# Designing a nanobody against a bacterial alpha/beta hydrolase

The target, a bacterial alpha/beta hydrolase: MAGEPRLETTVHVAGGSFGGDGPDSLRNPALYIGGDEDFATANMERDYTNTDVPVWFNVLDDTDHIYATRNGRHLITAWLRWHLADEEFRRTEDFLSPDCTFCGLGEVRHKNW

The starting nanobody, numbered sequentially along the chain: QVQLQESGGGLVQAGGSLRLSCKASGITLSDALVTWYRQAPGKERELVALIFDDDLALTVDSVKGRFTISRDNVQNTVYLEMNNLKPEDTAVYYCNALDLTYFENYWGQGTQVTVSS

Backbone model:
């Protein structure tokens, strides 16, 4: 069985991912969500440092490995609506402005936009 | 134990309609990313439509306006409503459910859709 078709973005949460190639071969904008109490976050921070695609990363406050997806669910939905449903207002309002909707959930980093 | 069952495929004349179902057990589809794929003979499997949460349902450009994805949370079933079918829509259609807690993909067995001219 062949793998799933590629999406035009990838999502990485607590060391899991979907939408495309793994972190060593990224070609599309990538979302990273880690928890500040999650052992997997260090691996994702290393992947973030090494990537050259547009990337947005939030290390969520008070969040461990089990809770990262739940605490980031609305963030994931907004990301997919931006990149897959062409809701371009989310670029600024939800992700890239200093007062972005999801900036308060933890420590935000982004590059290559 | 997670299982996905596709149904609703068959032989239909061009211009006709079919409604595919992907019924799940062992996973709640309203909490998953659910995707319909198709694979025509000799071609790679391709994404057709996806649904996530209450706020995201989309179809690819080649079927836009003809196919609609939806979910019935009571029946734990995702549908692909296909209208104005064309011979190039002939393929085996698969549903995939991605669990966003453990990032496990679950696949159905596929259902054949054949559109005759």
């Amino acid at each position: 069985m062949a793998g799933e078709p590629r999406l035009e973005t990838t999502v990485h949460v607590a060391g899991g991912s979907f939408g495309g190639d793994g972190p060593d071969s990224l070609r599309n904008p990538a979302l990273y969500i880690g928890g500040d109490e999650d052992f997997a976050t260090a691996n994702m921070e290393r992947d973030y440092t090494n990537t050259d695609v547009p990337v947005w990363f939030n290390v969520l406050d008070d969040t461990d490995h089990i809770y990262a997806t739940r605490n980031g669910r609305h963030l994931i939905t907004a990301w997919l609506r931006w990149h897959l449903a062409d809701e371009e207002f989310r670029r600024t309002e939800d992700f890239l402005s200093p007062d972005c909707t999801f900036c308060g959930l933890g420590e935000v980093r982004h590059k290559n936009w | 134990q997670v299982q996905l069952q596709e149904s609703g495929g068959g032989l239909v004349q061009a211009g006709g309609s079919l409604r595919l179902s992907c019924k799940a057990s062992g996973i709640t589809l309203s909490d998953a990313l659910v995707t319909w794929y198709r694979q025509a003979p000799g071609k790679e499997r391709e994404l057709v439509a996806l649904i996530f949460d209450d706020d995201l349902a989309l179809t690819v450009d080649s079927v836009k306006g003809r196919f609609t994805i939806s979910r019935d949370n009571v029946q734990n079933t995702v549908y692909l409503e296909m209208n104005n079918l064309k011979p190039e829509d002939t393929a085996v259609y698969y549903c995939n459910a991605l669990d966003l807690t453990y990032f496990e993909n679950y696949w159905g067995q596929g259902t054949q859709v054949t559109v005759s001219s």

All structures and binding outcomes here are computed predictions, and none was measured in an assay.

## CDR2 and the target helices

The first variant changed binder aspartates 53 and 55 to glutamine. Asp53 had formed a salt bridge with target Arg73 and a hydrogen bond to Thr77, while Asp55 had a backbone hydrogen bond to target Arg81. The substitutions were expected to lower affinity. Gln55 kept its backbone bond, but Gln53 only grazed its partners, and binder Ser30 and Asp31 lost their bonds to target Arg73. Removing negative charge beside this arginine probably contributed.

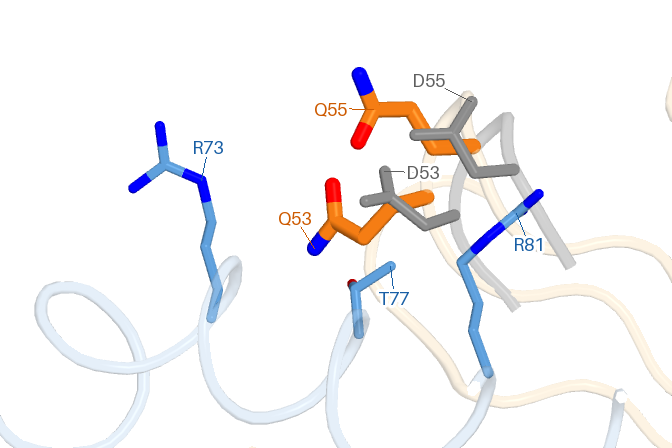
Aspartates 53 and 55 to glutamine near target Arg73, Thr77 and Arg81, with old side chains gray, new ones orange and target residues blue. The close-ups each come from a single predicted structure, whose polar contacts are dashed; the discussion ignores those that don't recur across predictions.

The next variant combined phenylalanine 52 to histidine, leucine 56 to methionine and phenylalanine 103 to tyrosine. Phe52 had rested on target Ile76, Thr77 and Leu80, Leu56 on Leu80 and Arg81, and CDR3's Phe103 on Val13, Gly16, Ser17 and Phe18. With these changes, the binder was predicted to bind far more loosely. No reliable pose emerged. Polar groups may have suited the two phenylalanine sites poorly, though no single substitution could be blamed.

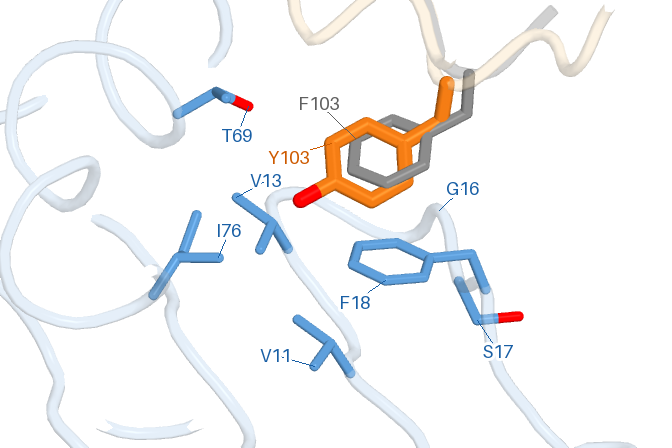
Phenylalanine 103 to tyrosine among target Val11, Val13, Phe18 and Ile76.

Phenylalanine 52 to leucine came with leucine 98 to isoleucine, altering the binder's contacts with the Ile76 helix and with target Phe18, respectively. The computed outcome was no real change in binding. Leu52 scarcely reached the helix, and several polar bonds to it disappeared. However, Ile98 held target Phe18 and added Pro5, and other binder residues reached target Glu4, Pro5 and Leu7, perhaps compensating.

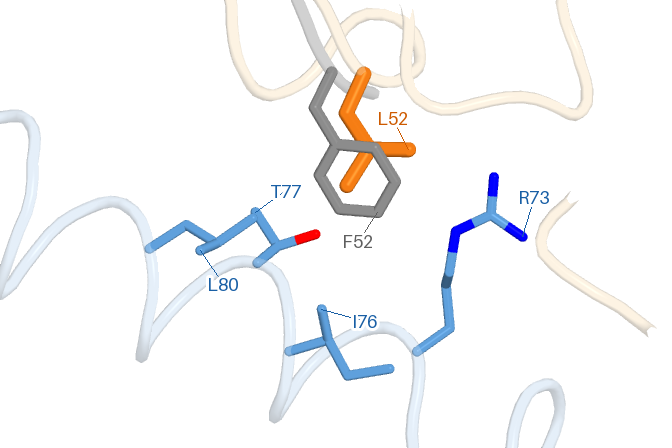
Phenylalanine 52 to leucine beside target Arg73, Ile76, Thr77 and Leu80.

Serine 30 to alanine, at a backbone hydrogen bond to target Arg73, was paired with phenylalanine 52 to methionine on the same helix. Modelled engagement of the target was about unchanged. Ala30 had no lasting contact, Met52 retained only target Ile76, and binder Asp31 lost its salt bridge. New packing on target Pro5 may have offset this. Position 52 apparently tolerated nonpolar side chains without a ring.

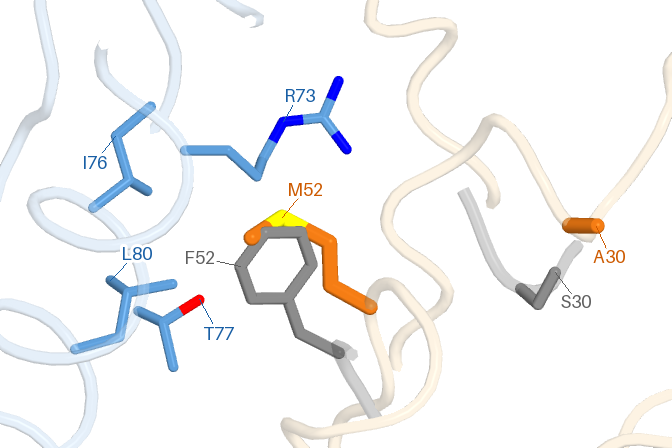
Phenylalanine 52 to methionine and serine 30 to alanine near target Arg73, Ile76, Thr77 and Leu80.

## The surface around target Phe18

Binder Leu33 in CDR1 lay against target Phe18, while Thr101 in CDR3 just brushed target Thr69. Changing leucine 33 to glutamate and threonine 101 to asparagine was expected to lower affinity sharply. The complex could not be modelled with confidence. A plausible cause was the cost of stripping water from a carboxylate to place it against an aromatic face.

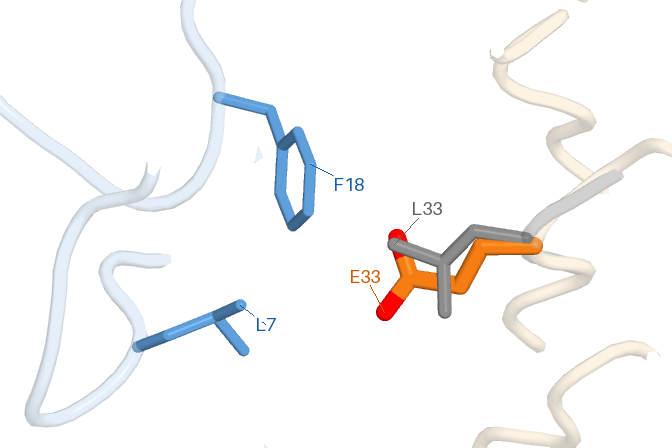
Leucine 33 to glutamate, laid onto the working design's pose, near target Leu7 and Phe18.

Another variant carried leucine 56 to valine, leucine 100 to isoleucine and phenylalanine 103 to methionine. Leu56 had covered target Leu80 and Arg81, Leu100 had touched Phe18 and Thr69, and Phe103 had lain along Val13 and Gly16 to Phe18. The resulting binder was predicted to bind more loosely. Met103 kept the same neighbors, but Ile100 lost target Phe18 and Val56 packed only on Thr77. Side chains that branch close to the backbone may have fitted less well, despite remaining nonpolar.

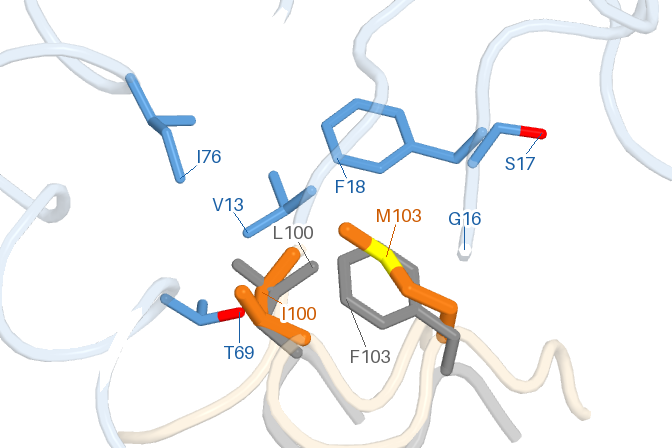
Phenylalanine 103 to methionine and leucine 100 to isoleucine near target Val13, Phe18, Thr69 and Ile76.

## Contacts with target Arg73 and Arg81

Aspartate 53 to asparagine, aspartate 55 to tryptophan and leucine 100 to asparagine were tested together. The old residues had engaged target Arg73 and Thr77, Arg81, and Phe18 and Thr69, respectively. The predicted outcome was a loss of binding. The binder shifted, placing Trp55 on target Arg73 and Ile76, while both asparagines made only glancing contact. The salt bridges from binder positions 31 and 53 vanished, and the new packing apparently did not make up for the losses.

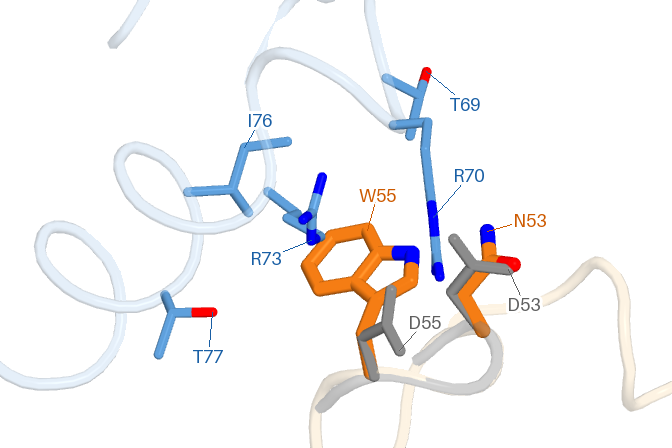
Aspartate 55 to tryptophan and aspartate 53 to asparagine near target Thr69, Arg73 and Ile76, with the old binder laid onto the new pose.

Leucine 56 to isoleucine, beside target Leu80 and Arg81, accompanied phenylalanine 103 to threonine, on the strands bearing target Val13 and Phe18. The computed effect on engagement was a loss. In a shifted pose, Ile56 kept its partners and added target Thr77, but Thr103 reached only Ala14 and Gly15. Threonine was probably too small and polar to replace the ring.

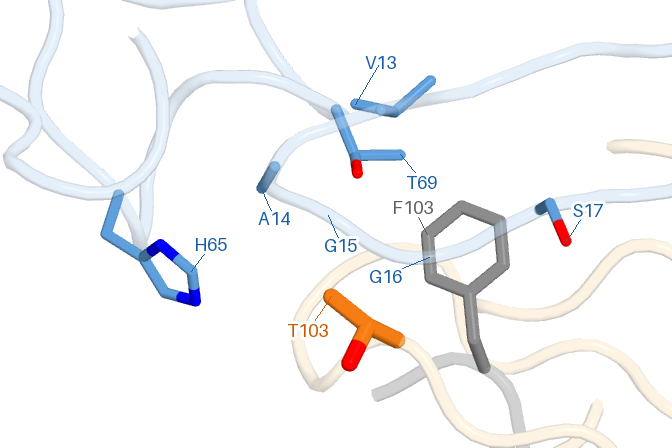
Phenylalanine 103 to threonine near target Val13, Ala14, Gly15 and Gly16.

Valine 34 to threonine altered a residue with no stable target contact, and aspartate 55 to glycine altered one with a backbone hydrogen bond to target Arg81. The pair was expected to raise affinity, and both were carried into the working design. Neither new residue held a steady contact, but the binder moved. Its Tyr37 gained target Leu7, Leu50 gained Leu84, and Phe52 traded Ile76 for Arg81, while Ser30 and Asp31 let go of Arg73. Glycine's flexibility may have let CDR2 settle differently, although its effect was not separated from threonine's.

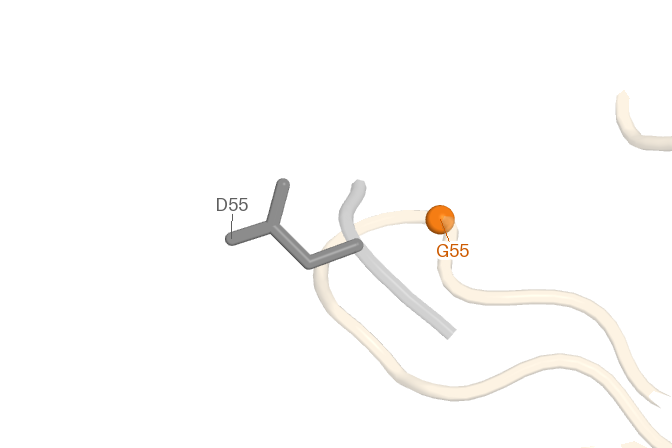
Aspartate 55 to glycine, with the old binder laid onto the new pose and no target residue close enough to be drawn.

## CDR3 and its neighbors

In this pose, binder Asn96 brushed target Phe18, Asn105 packed against it, and Leu100 skimmed the helix from target Arg73 to Leu80. With asparagine 96 to arginine, leucine 100 to asparagine and asparagine 105 to isoleucine, the binder was predicted to bind far more loosely. No dependable pose was found, so contacts could not explain the result.

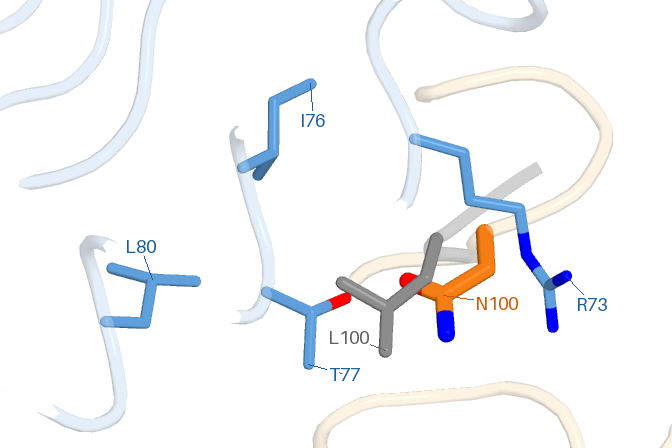
Leucine 100 to asparagine, laid onto the working design's pose, near target Arg73, Ile76, Thr77 and Leu80.

Leucine 56 to alanine, leucine 98 to serine and tyrosine 102 to tryptophan replaced residues resting on target Arg81, Phe18 and Arg70, respectively. The computed outcome was a large loss of binding. Trp102 kept target Arg70 and added Tyr67, but Ala56 and Ser98 hardly reached their partners, and binder Phe103 lost Phe18. Shortening two leucines likely sacrificed more packing than the larger ring supplied.

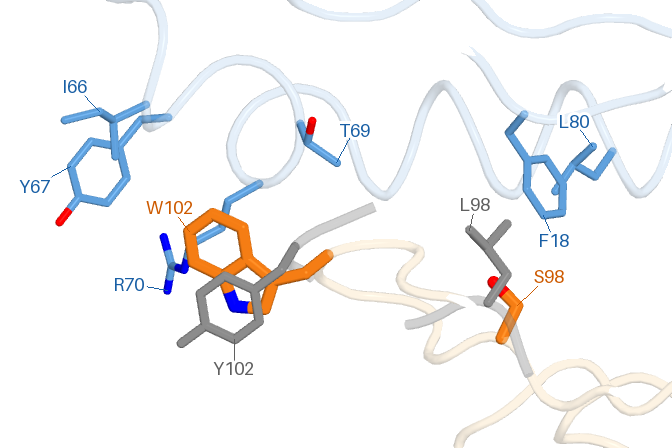
Tyrosine 102 to tryptophan and leucine 98 to serine near target Phe18, Tyr67 and Arg70.

Leucine 100 to proline came with phenylalanine 103 to isoleucine. Leu100 had only skimmed the helix, whereas Phe103 had sat among target Val11, Val13, Gly16, Ser17, Phe18, Thr69 and Ile76. Modelled engagement suffered a large loss, and the binder had no credible placement. Proline may have distorted the loop, or isoleucine may have filled the pocket poorly.

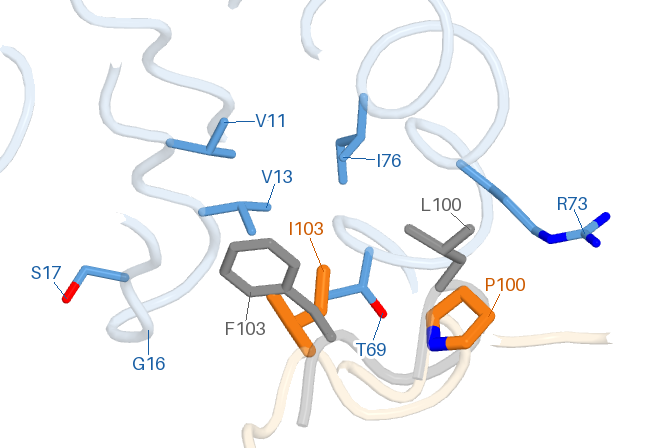
Phenylalanine 103 to isoleucine and leucine 100 to proline, laid onto the working design's pose, near target Val11, Val13, Arg73 and Ile76.

The same pocket was probed by phenylalanine 103 to tryptophan, together with leucine 33 to valine at the contact with target Phe18. These substitutions were expected to lower affinity greatly. Trp103 retained most neighbors and hydrogen-bonded to the backbone of target Gly16, whereas Val33 left Phe18. That lost packing may have mattered, or the larger ring may have strained the fit.

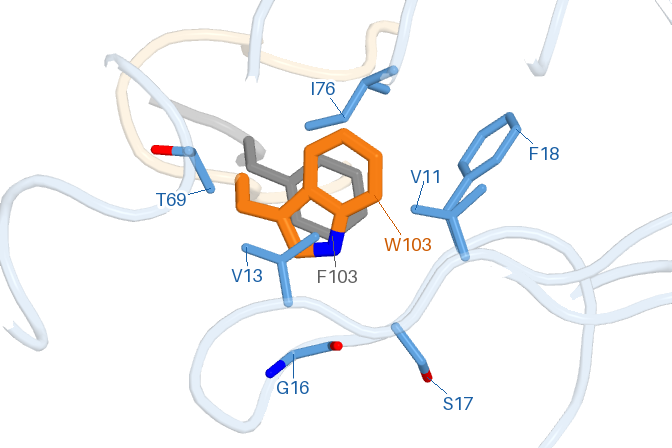
Phenylalanine 103 to tryptophan among target Val11, Val13, Gly16, Phe18 and Ile76.

## The helical face from target Thr69 to Ala85

Aspartate 54 to serine altered a salt bridge partner of target Arg81, and leucine 58 to phenylalanine altered a residue resting on target Ala85. This binder was predicted to bind more loosely. Phe58 added target Leu84, but Ser54 barely reached Arg81, and CDR3 lost contacts with Thr69 and Arg70. The missing charge pair probably outweighed the extra packing.

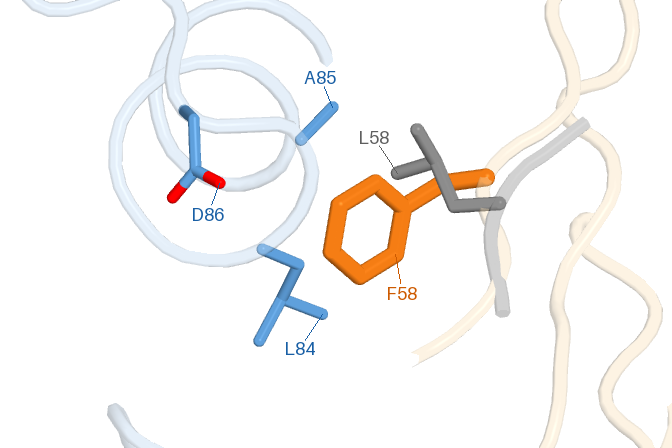
Leucine 58 to phenylalanine beside target Leu84, Ala85 and Asp86.

The next variant joined phenylalanine 52 to lysine, leucine 58 to valine and threonine 101 to serine. Phe52 had covered target Leu80, Arg81 and Ala85, Leu58 had touched Ala85, and Thr101 had hydrogen-bonded to Thr69 and Arg73. The predicted outcome was a large loss of binding. The pose shifted, leaving Lys52 on target Thr77, Val58 on Leu84 and Ser101 without its bonds. Binder Asp54 lost its salt bridge, and Asp61 approached the like-charged target Asp86. Lysine was probably a poor match for a nonpolar patch flanked by arginines.

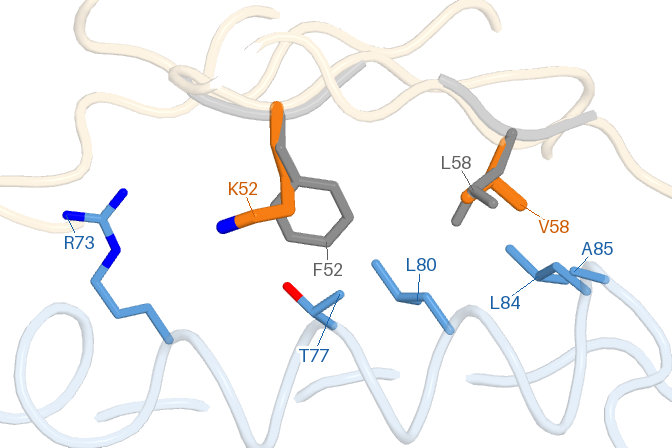
Phenylalanine 52 to lysine and leucine 58 to valine near target Thr77, Leu80, Leu84 and Ala85, with the old binder laid onto the new pose.

Aspartate 54 to asparagine, threonine 101 to isoleucine and tyrosine 102 to leucine changed the partners of target Arg81, of Thr69 and Arg73, and of Arg70, respectively. Computed engagement fell steeply. None of the replacements made more than slight contact. Asparagine lacks the charge for a salt bridge and isoleucine lacks a hydroxyl, so lost polar pairing was a likely cause.

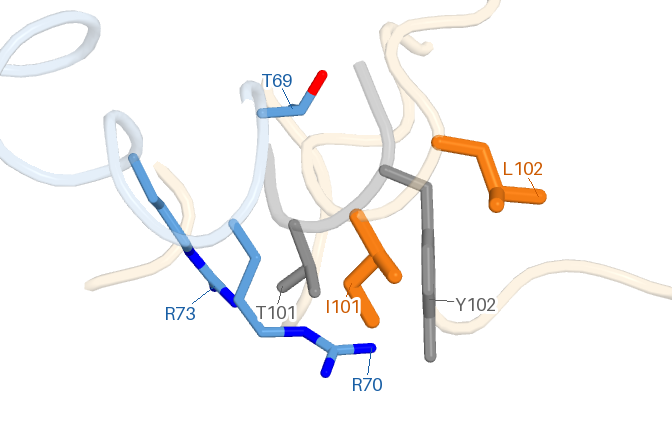
Threonine 101 to isoleucine and tyrosine 102 to leucine near target Thr69, Arg70 and Arg73.

Leucine 56 to methionine, threonine 101 to asparagine and asparagine 105 to valine replaced residues contacting target Arg81, Thr69 and Arg73, and Phe18, respectively. They were expected to raise affinity, and all three entered the working design. Met56 stayed on target Arg81, Asn101 hydrogen-bonded to Arg73, and Val105 made only light contacts. Binder Asp31 regained its salt bridge with target Arg73 and Phe52 gained Thr77, which may explain the gain. Met56 and Asn101 had each appeared in a variant with a large predicted loss, a reminder that a combination's result need not apply to each member.

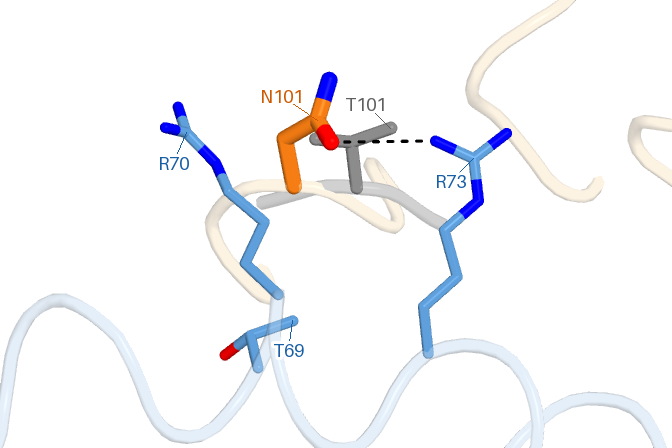
Threonine 101 to asparagine beside target Thr69, Arg70 and Arg73.

Binder Asp31 and Asp53 now both formed salt bridges with target Arg73. With aspartate 31 to glutamine and aspartate 53 to asparagine, the binder was predicted to bind more loosely. Both bridges disappeared, as did the packing of binder Leu100 on that arginine. Neutral amides apparently could not stand in for the charges.

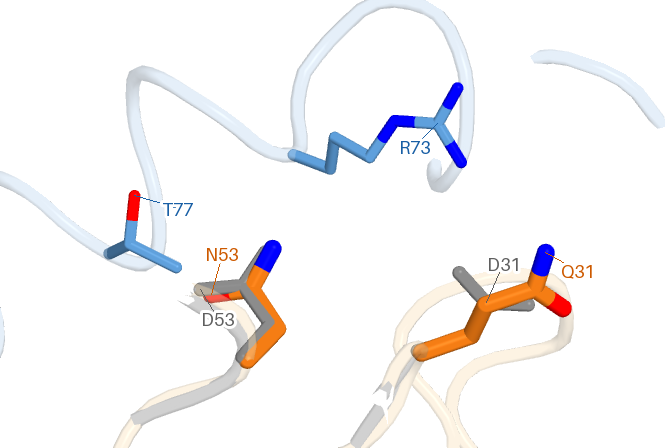
Aspartate 53 to asparagine and aspartate 31 to glutamine near target Arg73 and Thr77.

Aspartate 31 to glutamate and asparagine 101 to serine changed two partners of target Arg73, while tyrosine 102 to isoleucine changed a residue brushing target Thr69 and Arg70. The modelled outcome was a loss of binding. Glu31 kept the salt bridge but not the packing, Ser101 lost the hydrogen bond, and Ile102 merely grazed target Thr69. Binder Phe52 and Leu100 also slipped off target Thr77. Preserving charge alone seemed insufficient.

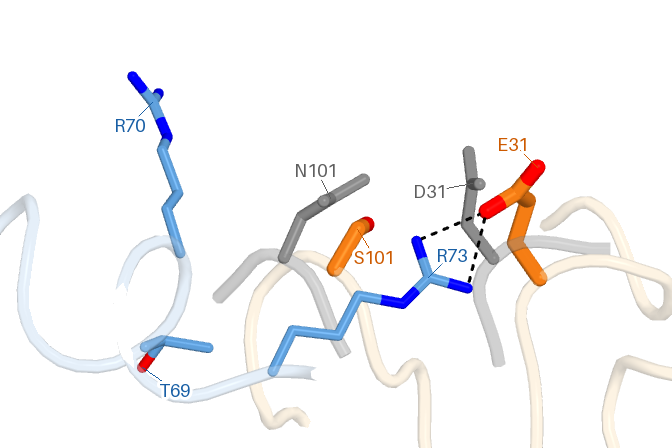
Asparagine 101 to serine and aspartate 31 to glutamate near target Thr69, Arg70 and Arg73.

## What the target asked of a binder

The best design carried valine 34 to threonine, aspartate 55 to glycine, leucine 56 to methionine, threonine 101 to asparagine and asparagine 105 to valine. It had a confidently modelled interface and was predicted to bind far better than the starting nanobody.

Its sequence: QVQLQESGGGLVQAGGSLRLSCKASGITLSDALTTWYRQAPGKERELVALIFDDGMALTVDSVKGRFTISRDNVQNTVYLEMNNLKPEDTAVYYCNALDLNYFEVYWGQGTQVTVSS

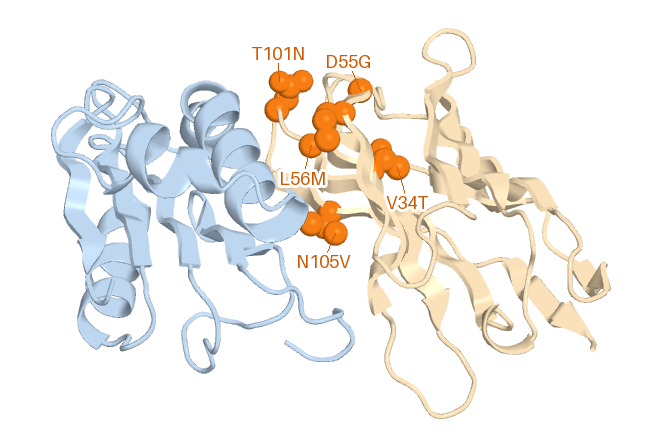
The final complex, with the target pale blue, the binder pale orange and side chains that differ from the start as orange spheres.

Every variant changed several residues, so preferences at single positions remained inferences. The predictions favored acidic partners for two target arginines: binder Asp31 and Asp53 for Arg73, supported by a hydrogen bond from Asn101, and binder Asp54 for Arg81. Neighboring position 55 needed no charge and did best as glycine.

They also favored nonpolar packing around these pairs. Binder Phe103 occupied the pocket lined by target Val11, Val13, Phe18 and Ile76, and every variant replacing it fared worse. Binder Leu33 and Leu98 covered target Phe18, while Leu50, Phe52, Met56, Leu58 and Leu100 lined the helical face. Framework Tyr37, Arg45, Leu47 and Trp107 rested on the stretch bearing target Pro5 and Leu7.

The predictions argued against neutralizing aspartates 31, 53 or 54, putting charge at binder positions 33 or 52, shortening the side chains at 33, 56 or 98, and replacing Leu100, Tyr102 or Phe103.